The surface covered by this nanobody lay toward the C-terminal end of the potassium binding protein Kbp, where short helices and their neighboring loops presented a mixture of polar, aromatic and aliphatic side chains. All structures and binding effects described here were predicted by computer, and none was measured in a laboratory.

Target sequence: MGFWDFLHGSGKKLETETPDAAPTPAVLKKEVSDLGLDTTGLEIKVEGDKVKLEGQAVSPEVKEKVILAVGNVQGVASVEAEDEPNAPAPRFHTVKKGETLSHIAKAELGHANRYMDIFEANRPMLSQPDEIYPGQVLRIPQAA

Starting nanobody: EVQLVESGGGLVQAGGSLRLSCVASGITIEDNLMAWYRQPPGNERDWVATILEDDINYADSVKGRFTVSRDNAKNTLYLQMNSLEPEDTATYYCWDEANNIWGQGTLVTVSS

Here is the predicted structure of the unmutated complex.
């Protein structure tokens, strides 16, 4: 089982029954589908502020994006998902205060001009290069 | 003090062209990620293009019509806008990522 922490009080605001709870599975699944991510083979469950993804995504990339799409939602403190046997562990980065995409690219990929690779690795959740915020969790692509 | 000043906006007919300039002071833009954004009336700011070193990236809505260039000797970023459409009407801003500094913007109005 993979387990990832997220900032409960930050992230995209979706409809919830209470301010402190994660959105319902239906609301989360709609958000993921509205982003255009393929949820075939995945089931979303919610227990309090924890989201559990069951099943297998169409690819490791899609699974990672779904984890981040639900995890960076206000009210979600953690995401749990099944391990991918024989796949590399996801590579995630939590945005620090003052960081920019080019700073993260330099630190994580060795080259600031790789900022577009990080941007593309987080599309469609990230639609513009300036949209990152402290506490947001981003997907870092493997070094090419 | 870091400052970005956009210019070159104005009223243009659909199908026309404009070239915007962004003059930087207090920094050397050659080494920074720079960008053009635009804010249509009553809407949020939208990304148009980024440039870092020789790498230039465009939003899908402007590819093939807009071209970014940089004159490092003049410390100036340019946006050449061709085949303008009414949907391109916006205030255009340049952005310096490293210092998180925006210019005050230049208004482009494309009439049908």

Residues are numbered sequentially along each chain, without an antibody numbering scheme. In the starting model, the binder's L33 in CDR1 and T50, L52 and N57 in CDR2 gathered around the target's Y115. Framework residues Y37, R45 and W47 met the target loop running from Q128 to D130. In CDR3, W95 lay against the target's D130, while E97 formed hydrogen bonds with T100, L101 and S102. Each round modified the best design so far, initially this starting nanobody.

After T50R in CDR2, the first round predicted a large loss in affinity relative to the starting design. The threonine had rested against the target's Y115 and formed a hydrogen bond with it. With arginine, the binder could no longer be placed reliably on the target. A long, positively charged side chain was probably hard to accommodate within the interface, where it would have to shed water. T50 was retained.

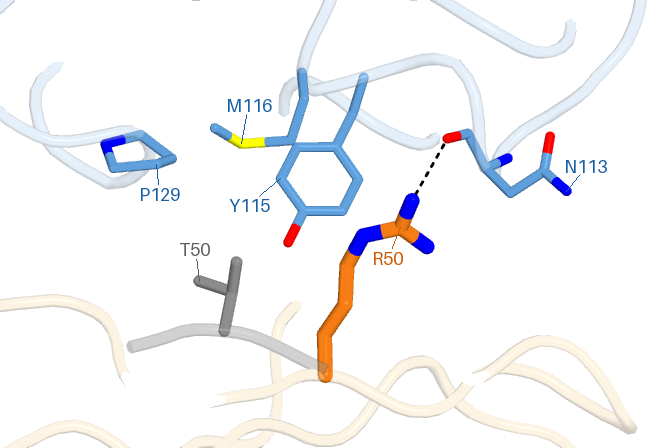
Close-up of T50R with target residues N113, Y115, M116 and P129, showing the old side chain in gray, the new one in orange and the target's residues in blue. Throughout, dashed lines are the polar contacts of just the one model drawn; the description keeps to bonds found in a majority of the models.

With D55V swapped into CDR2, the nanobody ended up a stronger binder in the prediction. The aspartate had only grazed the target's N113 and Y115, whereas valine settled against N113. The binder's nearby E53 also gained a hydrogen bond to N113. Closer engagement of that asparagine may explain the improvement, which need not have come from hydrophobicity itself. D55V was carried forward.

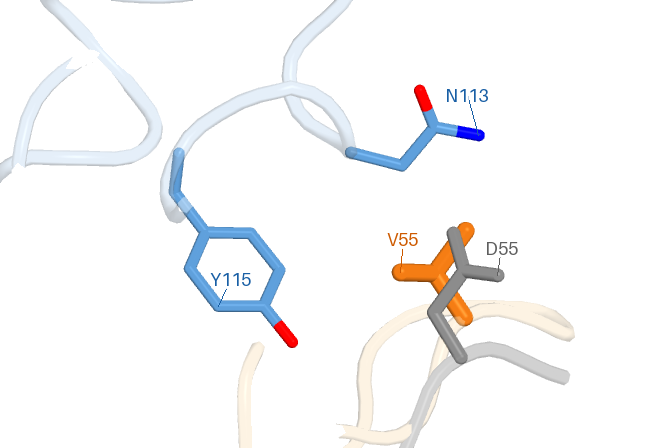
Close-up of D55V with target residues N113 and Y115.

Introducing I51Q, also in CDR2, left predicted binding essentially intact. Isoleucine and glutamine alike made only glancing contact with the target's Y115, although elsewhere the binder's Y37 came to lie against Q128. A side chain so little involved with the target could apparently turn polar without much consequence. The best design so far kept I51.

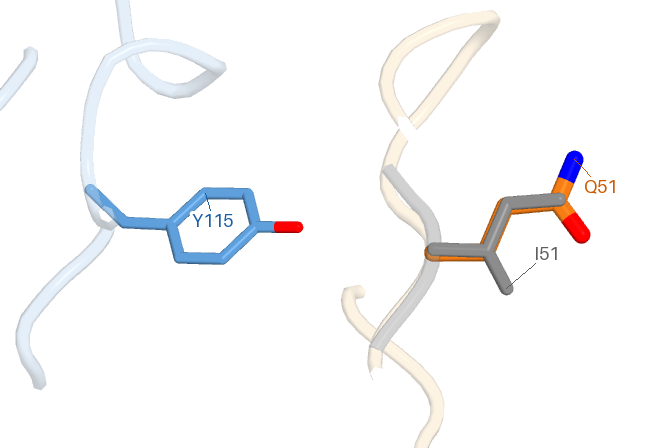
Close-up of I51Q with target residue Y115.

The binder was next altered by N57I in CDR2, and its modelled grip was greatly loosened. The asparagine had formed a hydrogen bond with the target's Y115 while lying against M116. The isoleucine variant gave no dependable binding arrangement. Isoleucine might seem a good neighbor for methionine, but its side chain cannot form hydrogen bonds, and losing the polar link to Y115 was a plausible cause. N57 stayed.

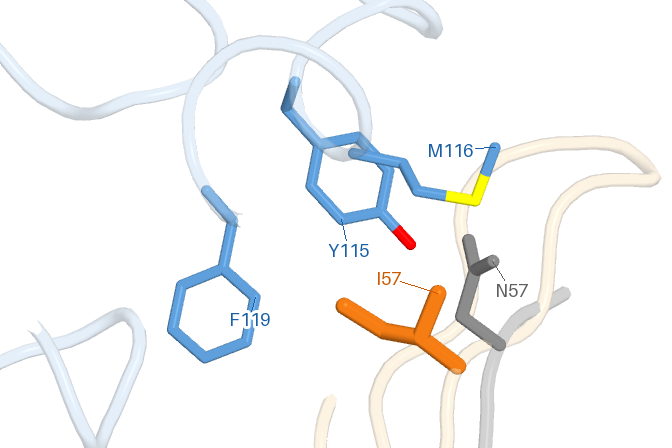
Close-up of N57I with target residues Y115, M116 and F119.

Relative to the best design so far, L52I in CDR2 made the computed interaction stronger. Both side chains lay against the target's A112, N113 and Y115, so the contacts did not explain the gain. Isoleucine has the same atoms as leucine but branches closer to the backbone, and that shape may have fitted this patch more snugly. L52I joined D55V in the design.

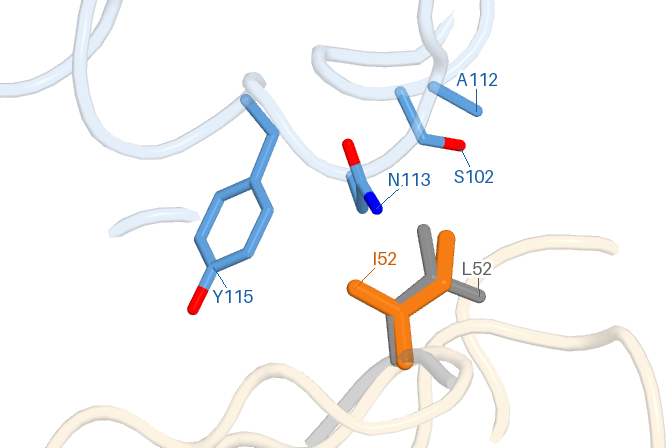
Close-up of L52I with target residues S102, A112, N113 and Y115.

After I52H, the binder showed a steep drop in predicted affinity. Where isoleucine had fitted against the target's A112, N113 and Y115, histidine left the position of the whole binder uncertain. Its flat, polar ring was presumably a poor substitute for a compact hydrocarbon, though shape and polarity could not be separated here. The replacement was discarded.

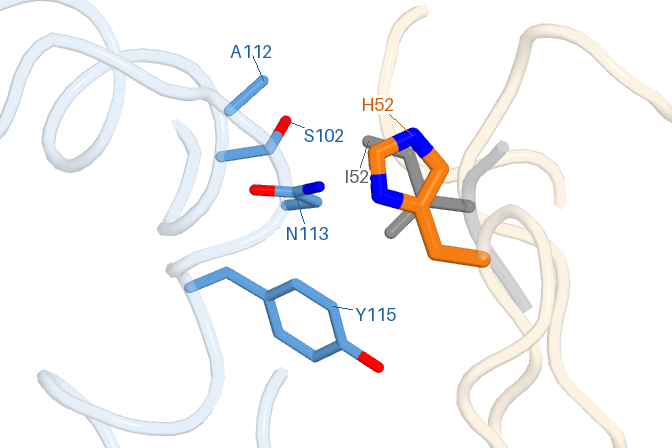
Close-up of I52H with target residues S102, A112, N113 and Y115.

Swapping in I52Y produced a much weaker binder in the model. Tyrosine could in principle stack with the target's Y115, but no trustworthy complex emerged to replace the isoleucine's fit against that residue, A112 and N113. Together, the leucine, isoleucine, histidine and tyrosine results suggested a space suited to a branched aliphatic side chain and awkward for a rigid ring. I52 remained.

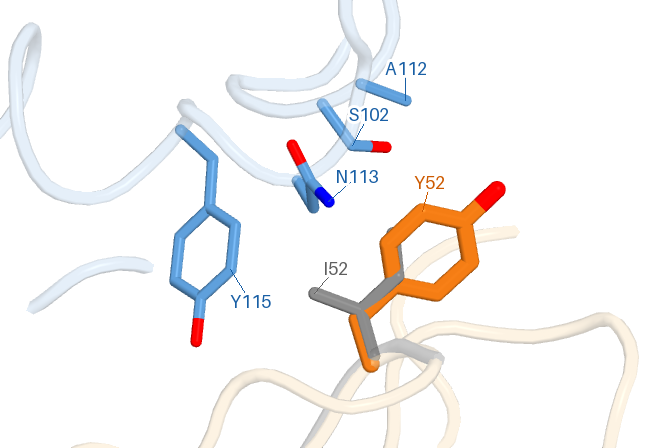
Close-up of I52Y with target residues S102, A112, N113 and Y115.

Introducing L33A in CDR1 sharply lowered predicted binding. Leucine had leaned on the target's Y115, and with alanine the calculation found no convincing placement for the binder. Cutting the side chain back to a methyl group probably removed nonpolar surface needed to cover the tyrosine. The design kept L33.

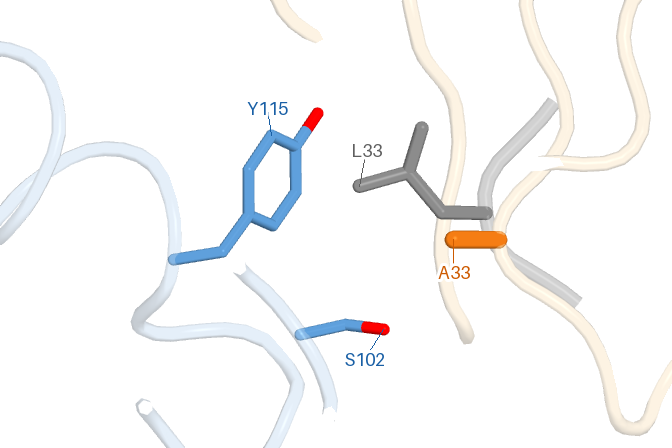
Close-up of L33A with target residues S102 and Y115.

The next round altered CDR2 by T50M, and the predicted grip tightened. Methionine gave up the threonine's hydrogen bond to the target's Y115, but stayed against that residue and also reached P129. In the framework, the binder's D46 gained a hydrogen bond to the target's Q128, while the one from the backbone of R45 disappeared.

A flexible, nonpolar side chain spanning the tyrosine and proline rings plausibly outweighed the lost polar contact. The result also put T50R in perspective: the threonine's hydrogen bond was dispensable and some extra length was acceptable, so arginine's charge or bulky tip was the likelier difficulty. T50M was carried forward with L52I/D55V.

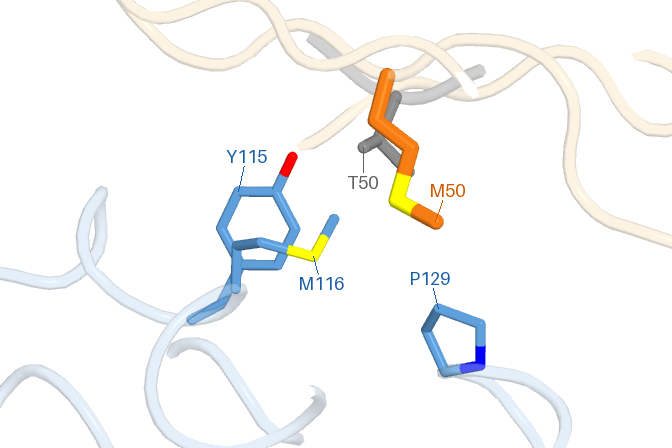
Close-up of T50M with target residues Y115, M116 and P129.

Relative to this best design so far, the reversion V55D made the predicted interaction neither stronger nor weaker. The restored aspartate now lay against the target's N113, as valine had, and formed a hydrogen bond with it, while the binder's E53 lost its own bond to N113. Valine's earlier advantage therefore seemed to depend on context. With I52 and M50 present, either residue could engage the asparagine. With no clear gain from reverting, V55 was kept.

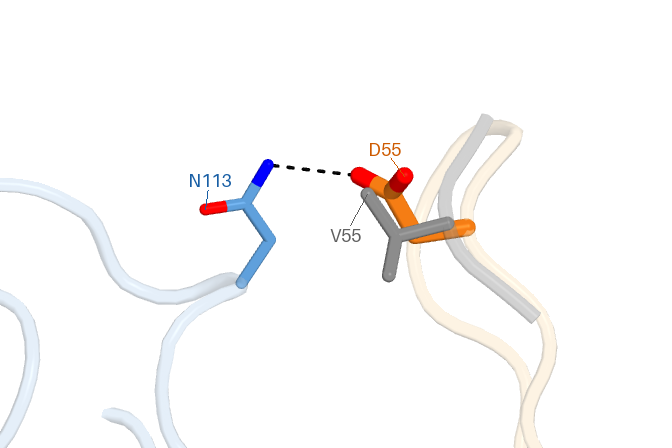
Close-up of V55D with target residue N113.

After L33Q in CDR1, the computed affinity fell far below that of the best design so far. The leucine had been in contact with the target's Y115, and the glutamine variant could not be positioned with any certainty. Glutamine offered roughly the bulk that alanine lacked, but ended in a polar amide. The two results together suggested that this position needed both size and nonpolar character. L33 was again retained.

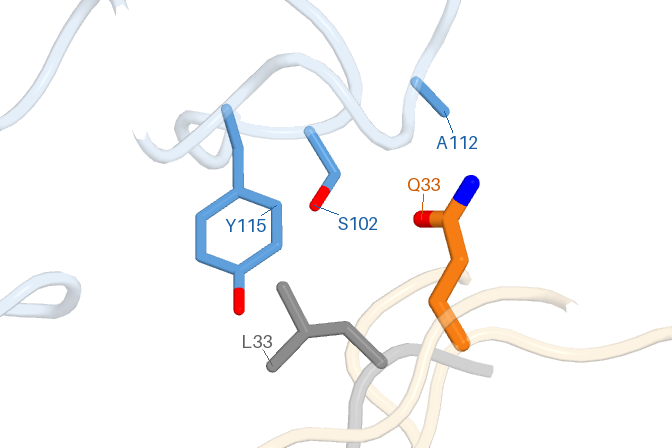
Close-up of L33Q with target residues S102, A112 and Y115.

With A98P swapped into CDR3, the design became a stronger predicted binder. Alanine had made no consistent contact with the target, and proline only brushed T100, S102 and H103. Elsewhere, the binder's L33 gained contact with the target's S102, and E53 lost its hydrogen bond to N113. Proline restricts backbone motion, so it may have helped by steadying the loop beside the binder's E97, which bonded to this part of the target. A98P was added to the best design so far.

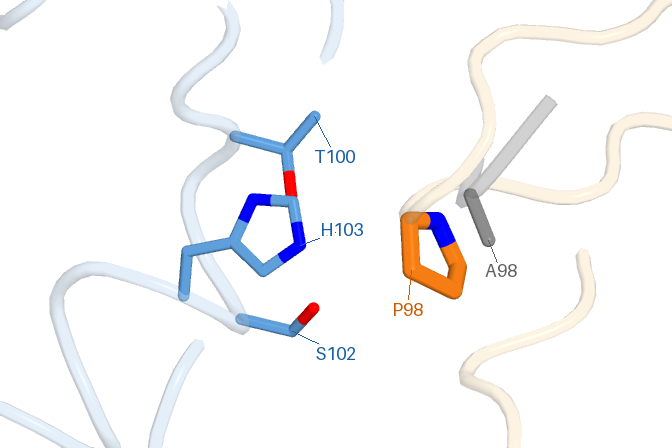
Close-up of A98P with target residues T100, S102 and H103.

Introducing P98L lowered modelled binding. Of the proline's light contacts with the target's T100, S102 and H103, leucine kept only that with H103, and the binder's L33 lost touch with S102. The binder's W47 did gain contact with the target's F119, and E53 recovered its bond to N113, but these did not compensate. Since proline outperformed both a smaller and a larger nonpolar residue, its ring and backbone constraint seemed more important than bulk. P98 stayed.

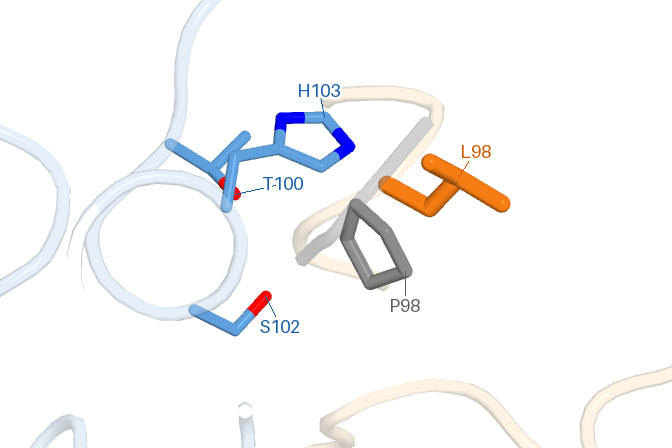
Close-up of P98L with target residues T100, S102 and H103.

When the binder was altered by N57L, its predicted grip became far looser. The asparagine's hydrogen bond to the target's Y115 and contact with M116 gave way to a complex with no well-defined arrangement. Leucine resembles asparagine in outline more closely than isoleucine does, so this result strengthened the inference that the polar amide mattered. The replacement was not kept.

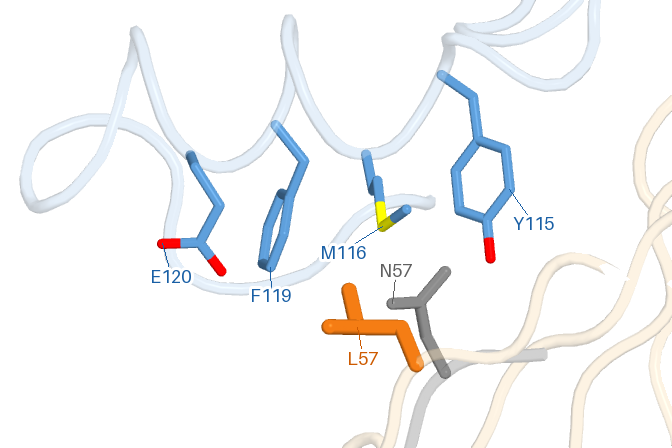
Close-up of N57L with target residues Y115, M116, F119 and E120.

Compared with the best design so far, E53D in CDR2 left the computed interaction about as strong as before. Glutamate had by now only skimmed the target's N113, and the shorter aspartate kept the negative charge but made no lasting contact. This position appeared peripheral, consistent with its hydrogen bond having come and gone in earlier rounds. E53 was retained.

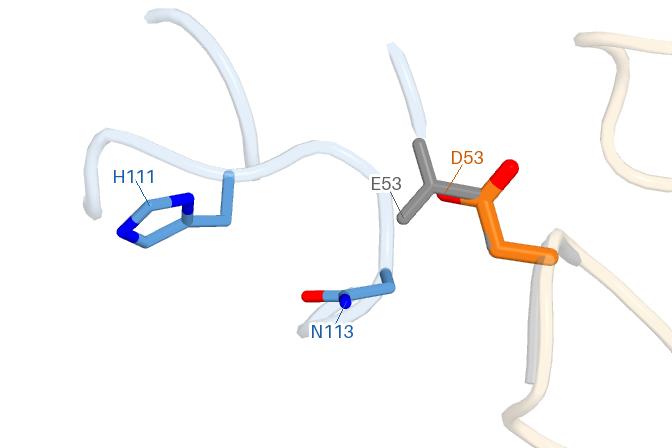
Close-up of E53D with target residues H111 and N113.

The best design overall carried T50M/L52I/D55V/A98P. It was predicted to bind far better than the starting nanobody, and its interface was modelled with confidence.

Final nanobody: EVQLVESGGGLVQAGGSLRLSCVASGITIEDNLMAWYRQPPGNERDWVAMIIEDVINYADSVKGRFTVSRDNAKNTLYLQMNSLEPEDTATYYCWDEPNNIWGQGTLVTVSS

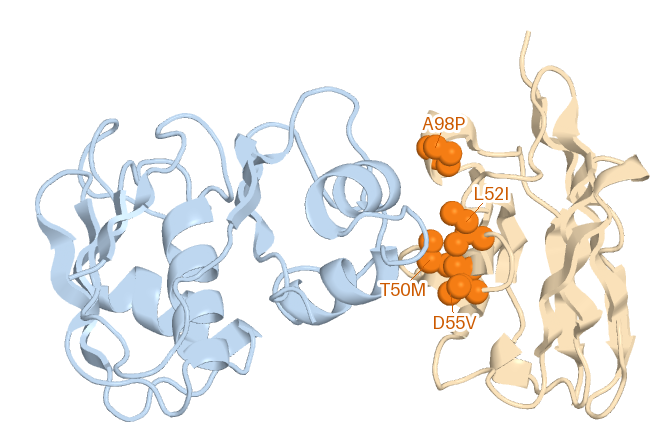
The whole final complex, with the target in pale blue, the binder in pale orange and the side chains that differ from the start as orange spheres.

For this target, the predictions favored surrounding Y115 with well-fitted aliphatic side chains and a polar partner. On the binder, that meant leucine at 33, methionine at 50 reaching toward the target's P129, isoleucine at 52 against A112 and N113, and asparagine at 57 bonding to the tyrosine. Proline was preferred at binder position 98. Position 55 accepted valine or aspartate once M50 and I52 were present, and positions 51 and 53 tolerated the replacements tried.

The rest of the modelled interface came from binder residues that were never varied, so their importance was inferred from contacts alone. The acidic E97 bonded to the target's T100 to S102 segment, and D46 to Q128. The aromatic Y37, W95 and W102 gathered at the target's D130, while W47 covered M116 and P129. The predictions argued against a small or polar residue at binder position 33, arginine at 50, aromatic rings at 52, a hydrocarbon in place of the amide at 57 and, less severely, leucine at 98.